# Side-chain changes in a minibinder against cellular retinoic acid-binding protein 1

Target, cellular retinoic acid-binding protein 1: MGRRTGAAACSPRASYPACNTSLQQHPPPSLQHYPAACTLSILHLQRTNHVAIMVDAFCATWKLVDSQNFDEYMKELGVGFATRQVGNVTKPTIVISHEDERVVVKTQSTFKNTEVSGKLGEEFDETTADDRTVKSTFTMEGDNLVQVQKWDGKETKFVRELKDGKMVMTLTFGGVQAVRTYEKA

Starting binder: MSAAERARATAEYRRLRRELLRFPDPEARAMLRMLERLMAGTTNQANRDDYLRLITSWLRAKIRELRAQ

Structure prediction before any mutation:
């Protein structure tokens, strides 16, 4: 992490994106050389840019190529038999985009299309493909794009992770975990 | 589902199925065939009833979508 790279104030690619040029002209100054209001603005801009870059890595069209334990996850949620059989045989396309500071996730299949959107950290209403009405929130946990759905005192979590050019989505509810793997279309 | 409820649900399914098939939409027809194959492969009545509810709900939604085009 070296403080000179912008993580003590500063980031890995352009240690201090908003103020990188001024820092390059002198030995990196401590943040104490800036007025307090300017320092906070610089740190906020660096965090906003990093989060946007991290979300943009997920922005693509993704096709399902592997699914493990998804039936058991759906059973734990209480999804009915017929809906689970459709879920087990359907290979959806997931389109993730980042528009006007909103994360947009579209799930497309010949059976059903859904779309959700929300700003990071802000709760939004969602009606799920299995007809739950939930409160959803998108966050970044490290490099992972995370979605939490809450309803009736219950919670399920989707962790989206990038590995070797694939998106690995881990779905957790109660003691049950499913893993669904996607490749770029 | 009671026998009377199933009879009503079956009648509604047949009505919606006829309506869907009036639309020249090959993707909707292919999905309907797939759902019907899944239902036909079901081994007990509770699961068959669940498929009947699913297909009927899907038919209503799909017809609404097609009418709006």
């Amino acid at each position: 992490m070296g403080r000179r790279t912008g993580a003590a104030a500063c980031s890995p690619r352009a240690s201090y994106p908003a103020c990188n040029t001024s820092l390059q002209q002198h030995p990196p100054p401590s943040l104490q050389h800036y007025p307090a209001a300017c320092t906070l603005s610089i740190l906020h801009l660096q965090r906003t840019n990093h989060v946007a870059i991290m979300v943009d890595a997920f922005c693509a069209t993704w096709k399902l190529v592997d699914s493990q334990n998804f039936d058991e996850y759906m059973k734990e949620l209480g999804v009915g038999f017929a809906t689970r059989q459709v879920g087990n045989v359907t290979k959806p396309t997931i389109v993730i985009s980042h528009e006007d500071e909103r994360v947009v996730v579209k799930t497309q299949s010949t059976f059903k299309n859904t779309e959700v959107s929300g700003k990071l950290g802000e709760e939004f209403d969602e009606t799920t493909a299995d007809d739950r009405t939930v409160k959803s929130t998108f966050t970044m946990e490290g490099d992972n794009l995370v979605q939490v759905q809450k309803w009736d005192g219950k919670e399920t979590k989707f962790v989206r992770e990038l590995k070797d050019g694939k998106m690995v989505m881990t779905l957790t509810f109660g003691g049950v975990q499913a893993v669904r793997t996607y490749e770029k279309a | 589902m009671s026998a009377a409820e199933r009879a009503r649900a079956t009648a509604e399914y047949r009505r919606l199925r006829r309506e869907l098939l009036r639309f020249p939409d090959p993707e909707a027809r292919a999905m309907l065939r797939m759902l019907e194959r899944l239902m036909a492969g079901t081994t007990n009545q509770a699961n068959r009833d669940d498929y009947l509810r699913l297909i009927t709900s899907w038919l209503r939604a799909k017809i609404r979508e097609l009418r709006a085009q």

All structures and binding outcomes described here were computed rather than measured.

1. The change M34V was predicted to leave the complex about as stable as with the starting design. In binder helix 2, M34 lay against target V89, whereas the shorter valine only grazed it. Close contact at this spot therefore seemed to contribute little, and the starting design remained the running best.

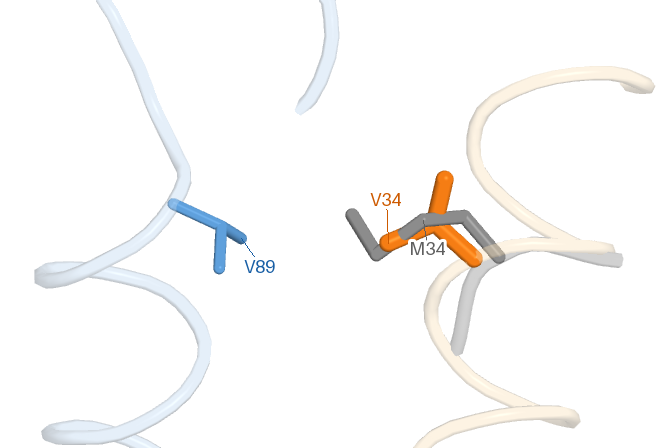
M34V beside target V89, with the old side chain in gray, the new one in orange and the target in blue. These views use one predicted model apiece and draw its polar contacts as dashes; the description keeps to bonds found in a majority of the models.

2. With L35K+L54F, the binder was expected to hold the target far less tightly. Binder L35 in helix 2 and L54 in helix 3 had both contacted target F111, and L54 also met target A82. The variant could not be placed reliably on the target. A charge beside the aromatic ring or crowding by the larger phenylalanine could have been responsible, but the two effects were not separated. Neither change was kept.

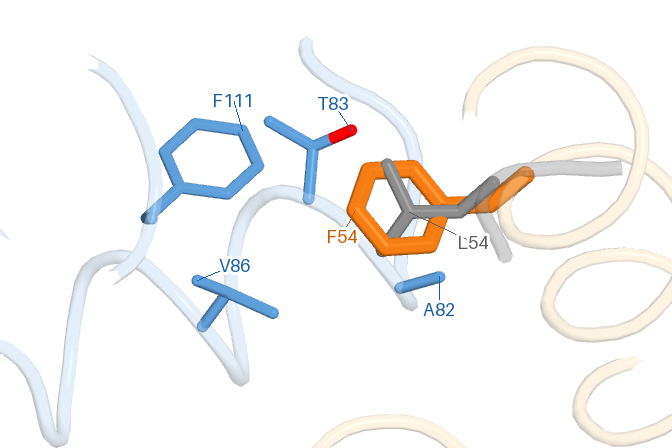
L54F with target A82, T83, V86 and F111.

3. Variant T42I was predicted to be roughly affinity-preserving. T42, in a binder loop, had only brushed target F81, and isoleucine made fuller contact. Binder L54 also gained target T83 and V86, while binder Y51 lost target F81 and Q85. These gains and losses may have offset each other, and the change was not carried forward.

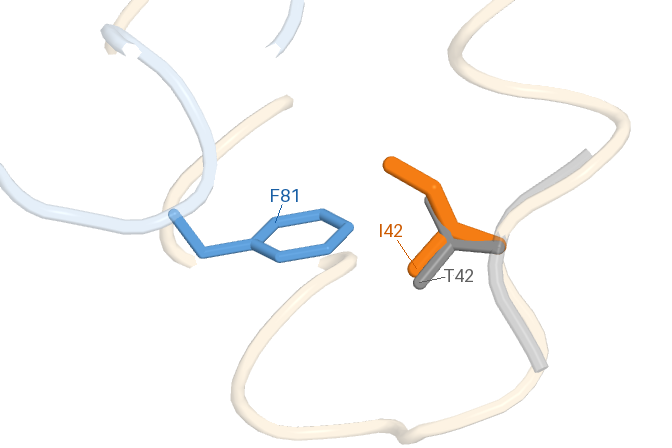
T42I next to target F81.

4. When M31N was assessed, the binder underperformed the running best in the predictions. M31 in binder helix 2 had rested against T110 and F111 in a target loop, and with asparagine no dependable binding arrangement emerged. A short, polar amide was probably a poor substitute for methionine against the nonpolar ring. M31 was retained.

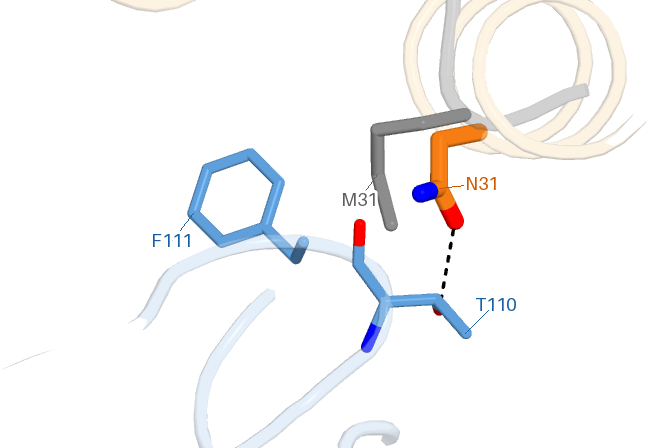
M31N with target T110 and F111.

5. The binder with D50M fell far short of the running best in predicted binding. D50 in binder helix 3 had formed hydrogen bonds to the backbone of target F81 and A82 and had also lain against A82. These residues begin a target helix, where exposed backbone NH groups typically suit a carboxylate. Methionine cannot reproduce that interaction, which may explain why the variant's position on the target became uncertain. The change was discarded.

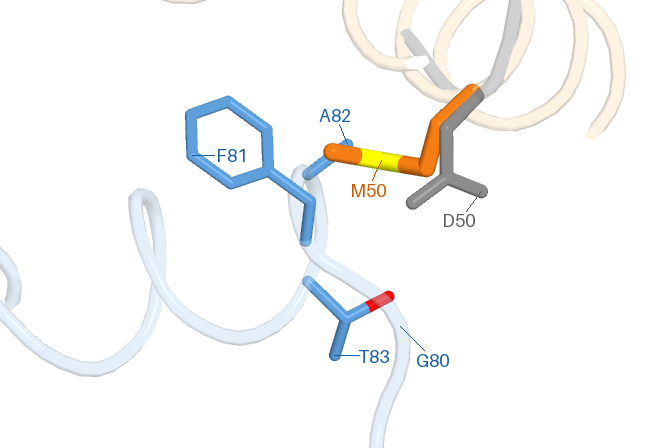
D50M, with the variant laid onto the earlier design's pose, beside target G80, F81, A82 and T83.

6. The computed consequence of A9Y+D25N was strengthened binding. Neither binder position 9 in helix 1 nor position 25 in a loop touched the target consistently, before or after the changes. Elsewhere, binder E27 gained contact with target T110. An indirect effect was possible, but the contacts did not establish a cause or show which change mattered. The variant, with both changes, became the running best.

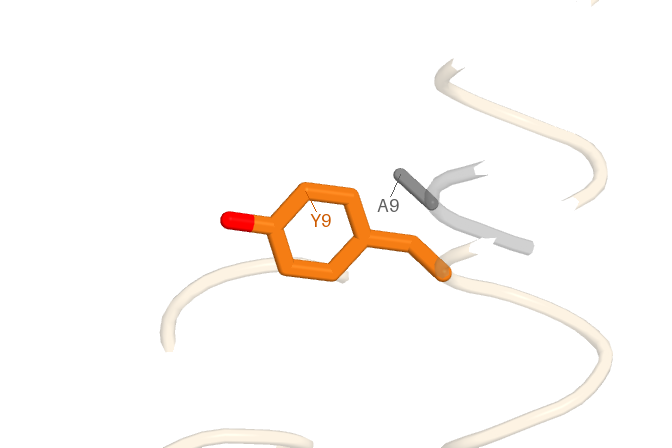
A9Y, with no target residue near enough to be drawn.

7. The pair T42L+N47V was predicted to destabilize the complex greatly. Binder N47 in helix 3 had sat against target F81, which binder T42 touched only lightly, and the variant had no well-defined placement. Adding nonpolar groups around this ring might have seemed suitable, but valine is poorly suited to helices and lacks the polar amide of asparagine. The loss could not be assigned to either change alone, and both were dropped.

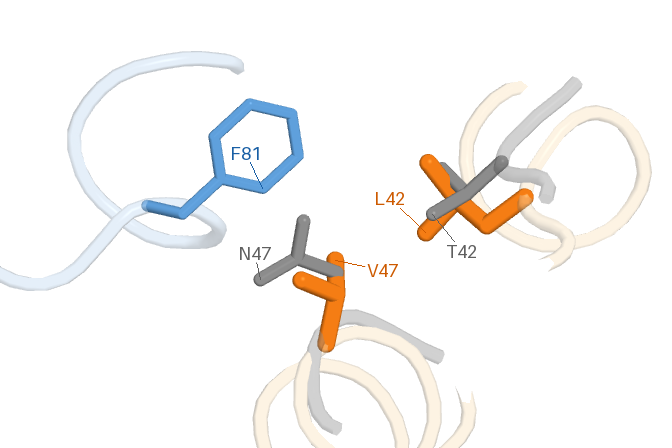
T42L+N47V around target F81.

8. With K62L, the binder was expected to bind far less tightly. K62 in binder helix 3 had donated a hydrogen bond to the backbone of target T110. Leucine, whose side chain has no donor, made no lasting contact with the target, and binder L35 also lost its contact with target F111. The binder's hold on this target loop had probably loosened, and K62 was retained.

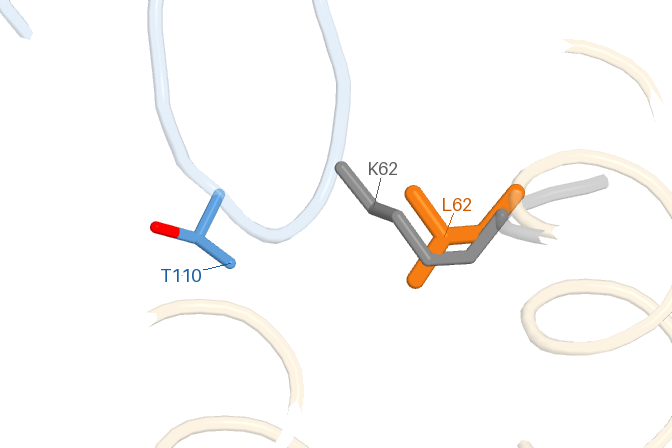
K62L near target T110.

9. Variant L35M was predicted to be strongly affinity-enhancing. Leucine at this site in binder helix 2 had contacted target F111, while methionine kept that contact and also reached target V86. Its longer, unbranched side chain apparently bridged the nonpolar surfaces of the target loop and helix. L35M joined A9Y+D25N in the running best.

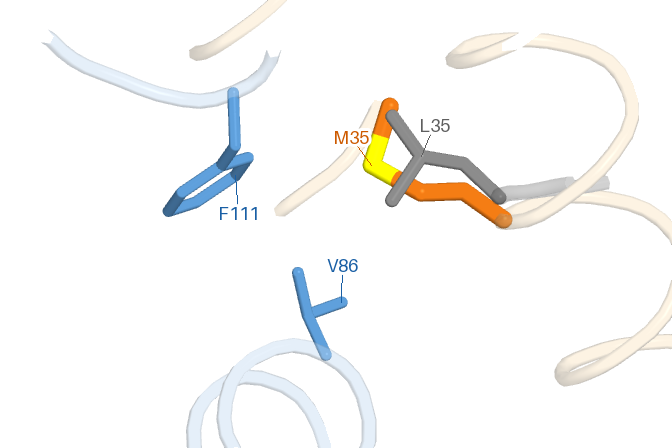
L35M with target V86 and F111.

10. On assessment of N47F, the modelled binder underperformed the running best. Phenylalanine at binder position 47 contacted target F81, as asparagine had, and found no additional partner. Placing the aromatic rings together thus brought no evident advantage, although the contacts did not explain the decline. The change was not kept.

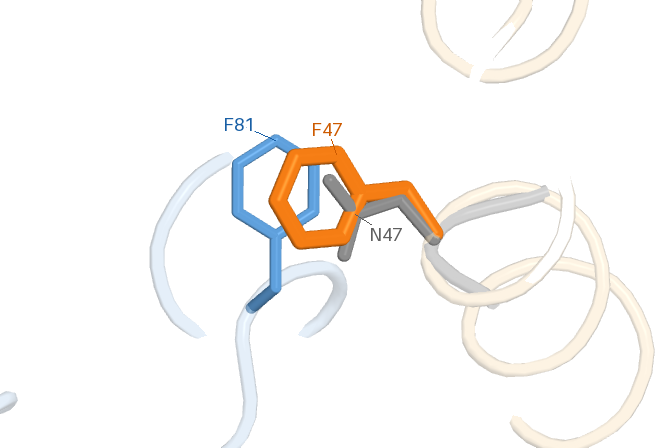
N47F beside target F81.

11. The binder with L38I+T42V was predicted to bind far more weakly than the running best. L38 in binder helix 2 had touched target Q85 and V86, but isoleucine kept only Q85. Binder V42 made fuller contact with target F81, and binder K62 gained a hydrogen bond to the backbone of target T110, while binder D50 no longer nestled against target A82. The losses along the target helix may have outweighed the gains. Neither change was tested alone, and neither was kept.

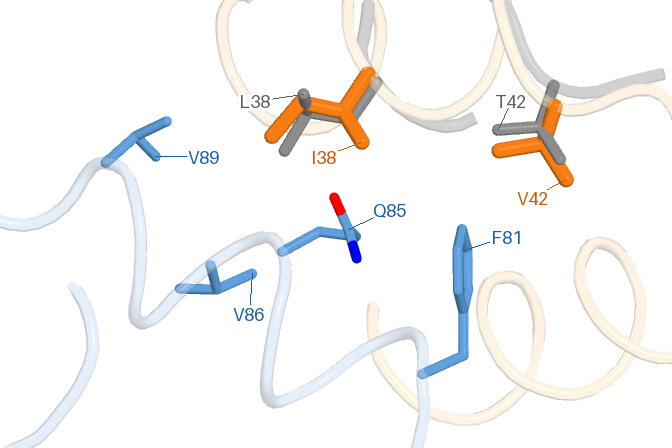
L38I+T42V with target F81, Q85, V86 and V89.

12. The change N47I destabilized the modelled complex. Isoleucine maintained the contact with target F81, and binder M34 gained one with target V86, so the contacts did not account for the result. Together with N47F and the pair containing N47V, it suggested that binder position 47 favored a small polar residue despite its aromatic neighbor. N47 stayed in place.

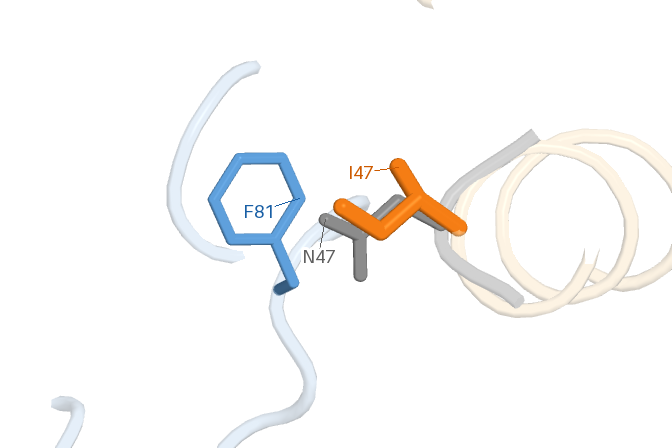
N47I next to target F81.

13. With Y51W, the binder was expected to hold the target more tightly. Y51 in binder helix 3 had lain across target F81, A82 and Q85. Tryptophan preserved these contacts and extended to target V86, while binder T42 settled against target F81. The larger ring system probably covered the face of the target helix more completely. Y51W was carried into the new running best.

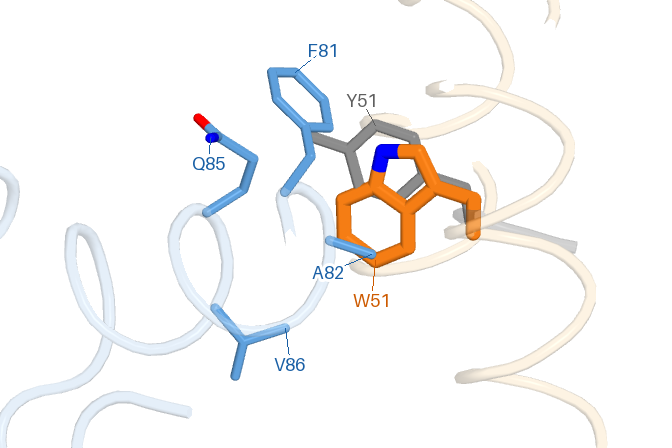
Y51W with target F81, A82, Q85 and V86.

14. Variant M35L was predicted to be affinity-lowering. Restoring leucine at binder position 35 kept the contact with target F111 but lost target V86, although binder L54 gained target T83. This reversal supported the inference that the reach of methionine mattered, even after binder W51 had been introduced beside target V86. M35 was retained.

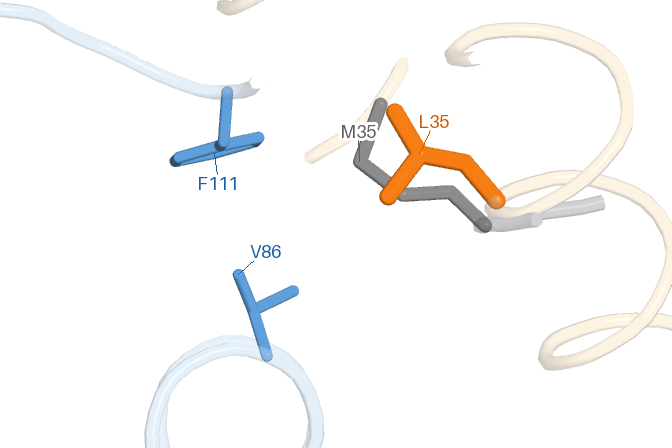
M35L with target V86 and F111.

15. When M31V+N47D was assessed, the binder performed much like the running best in the predictions. Binder V31 still contacted target T110 and F111, and binder D47 still contacted target F81. Valine kept position 31 nonpolar, unlike the earlier asparagine, and aspartate kept position 47 small and polar. This conserved character may explain the tolerance, although opposing effects could not be excluded. The pair was not adopted.

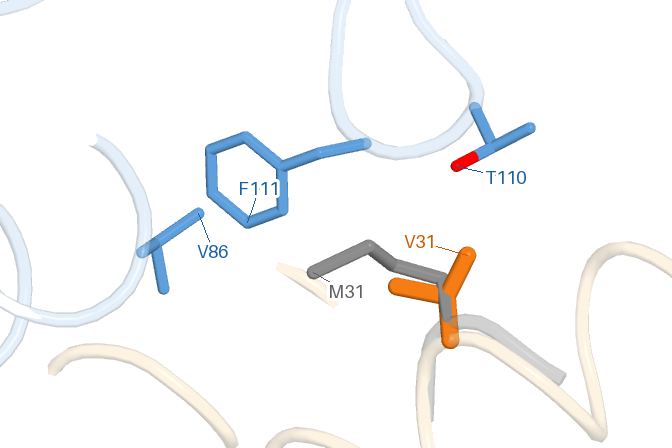
M31V with target V86, T110 and F111.

16. The computed consequence of E27D was essentially preserved binding. Both glutamate and aspartate at this site in binder helix 2 lay against target T110. The contact apparently tolerated a shorter side chain of the same charge, and the running best was left as it stood.

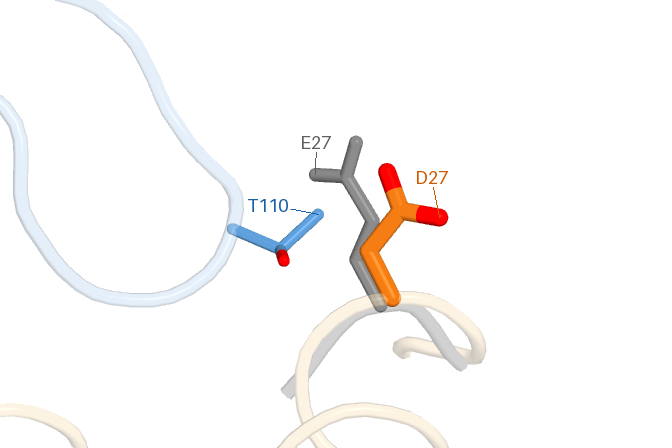
E27D beside target T110.

The best design overall was variant 13, which carried A9Y+D25N+L35M+Y51W. It was predicted to bind far better than the starting design, and its interface was modelled with confidence.

Final binder: MSAAERARYTAEYRRLRRELLRFPNPEARAMLRMMERLMAGTTNQANRDDWLRLITSWLRAKIRELRAQ

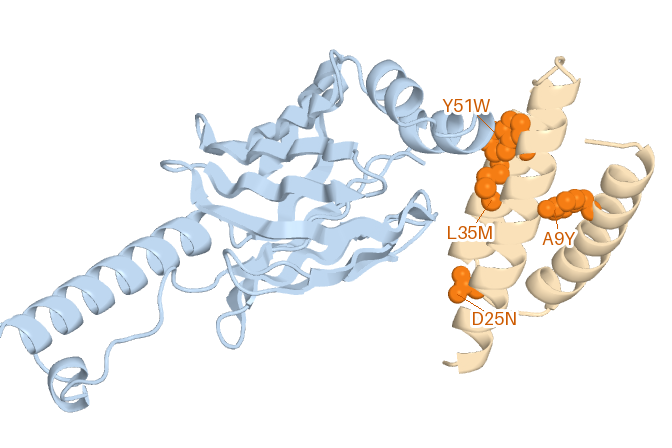
The whole final complex, with the target in pale blue, the binder in pale orange and the side chains that differ from the start as orange spheres.

Overall, the predictions favored a binder that covered the target helix from F81 to V89 and the target loop at T110 and F111 with nonpolar side chains, supported by hydrogen bonds to the target backbone. The clearest gains came from reaching target V86 while keeping existing contacts, through a flexible methionine at binder position 35 and a broad tryptophan at 51. Binder M31, M35, L54 and W58 surrounded target F111, and W58, which was never varied, also hydrogen-bonded to its backbone. Among the binder's polar residues, the predictions favored aspartate at 50, facing the start of the target helix, lysine at 62, although its bond to target T110 was not seen in every model, and a small polar side chain at 47.

The binder changes that the predictions disfavored were nonpolar replacements at 47, 50 and 62, a short polar residue at 31, and the pairs L35K+L54F, T42L+N47V and L38I+T42V. E27D, M34V and T42I were tolerated without benefit. Added nonpolar bulk was thus favored where it extended coverage of the target helix, and disfavored where it displaced a hydrogen bond to the target backbone.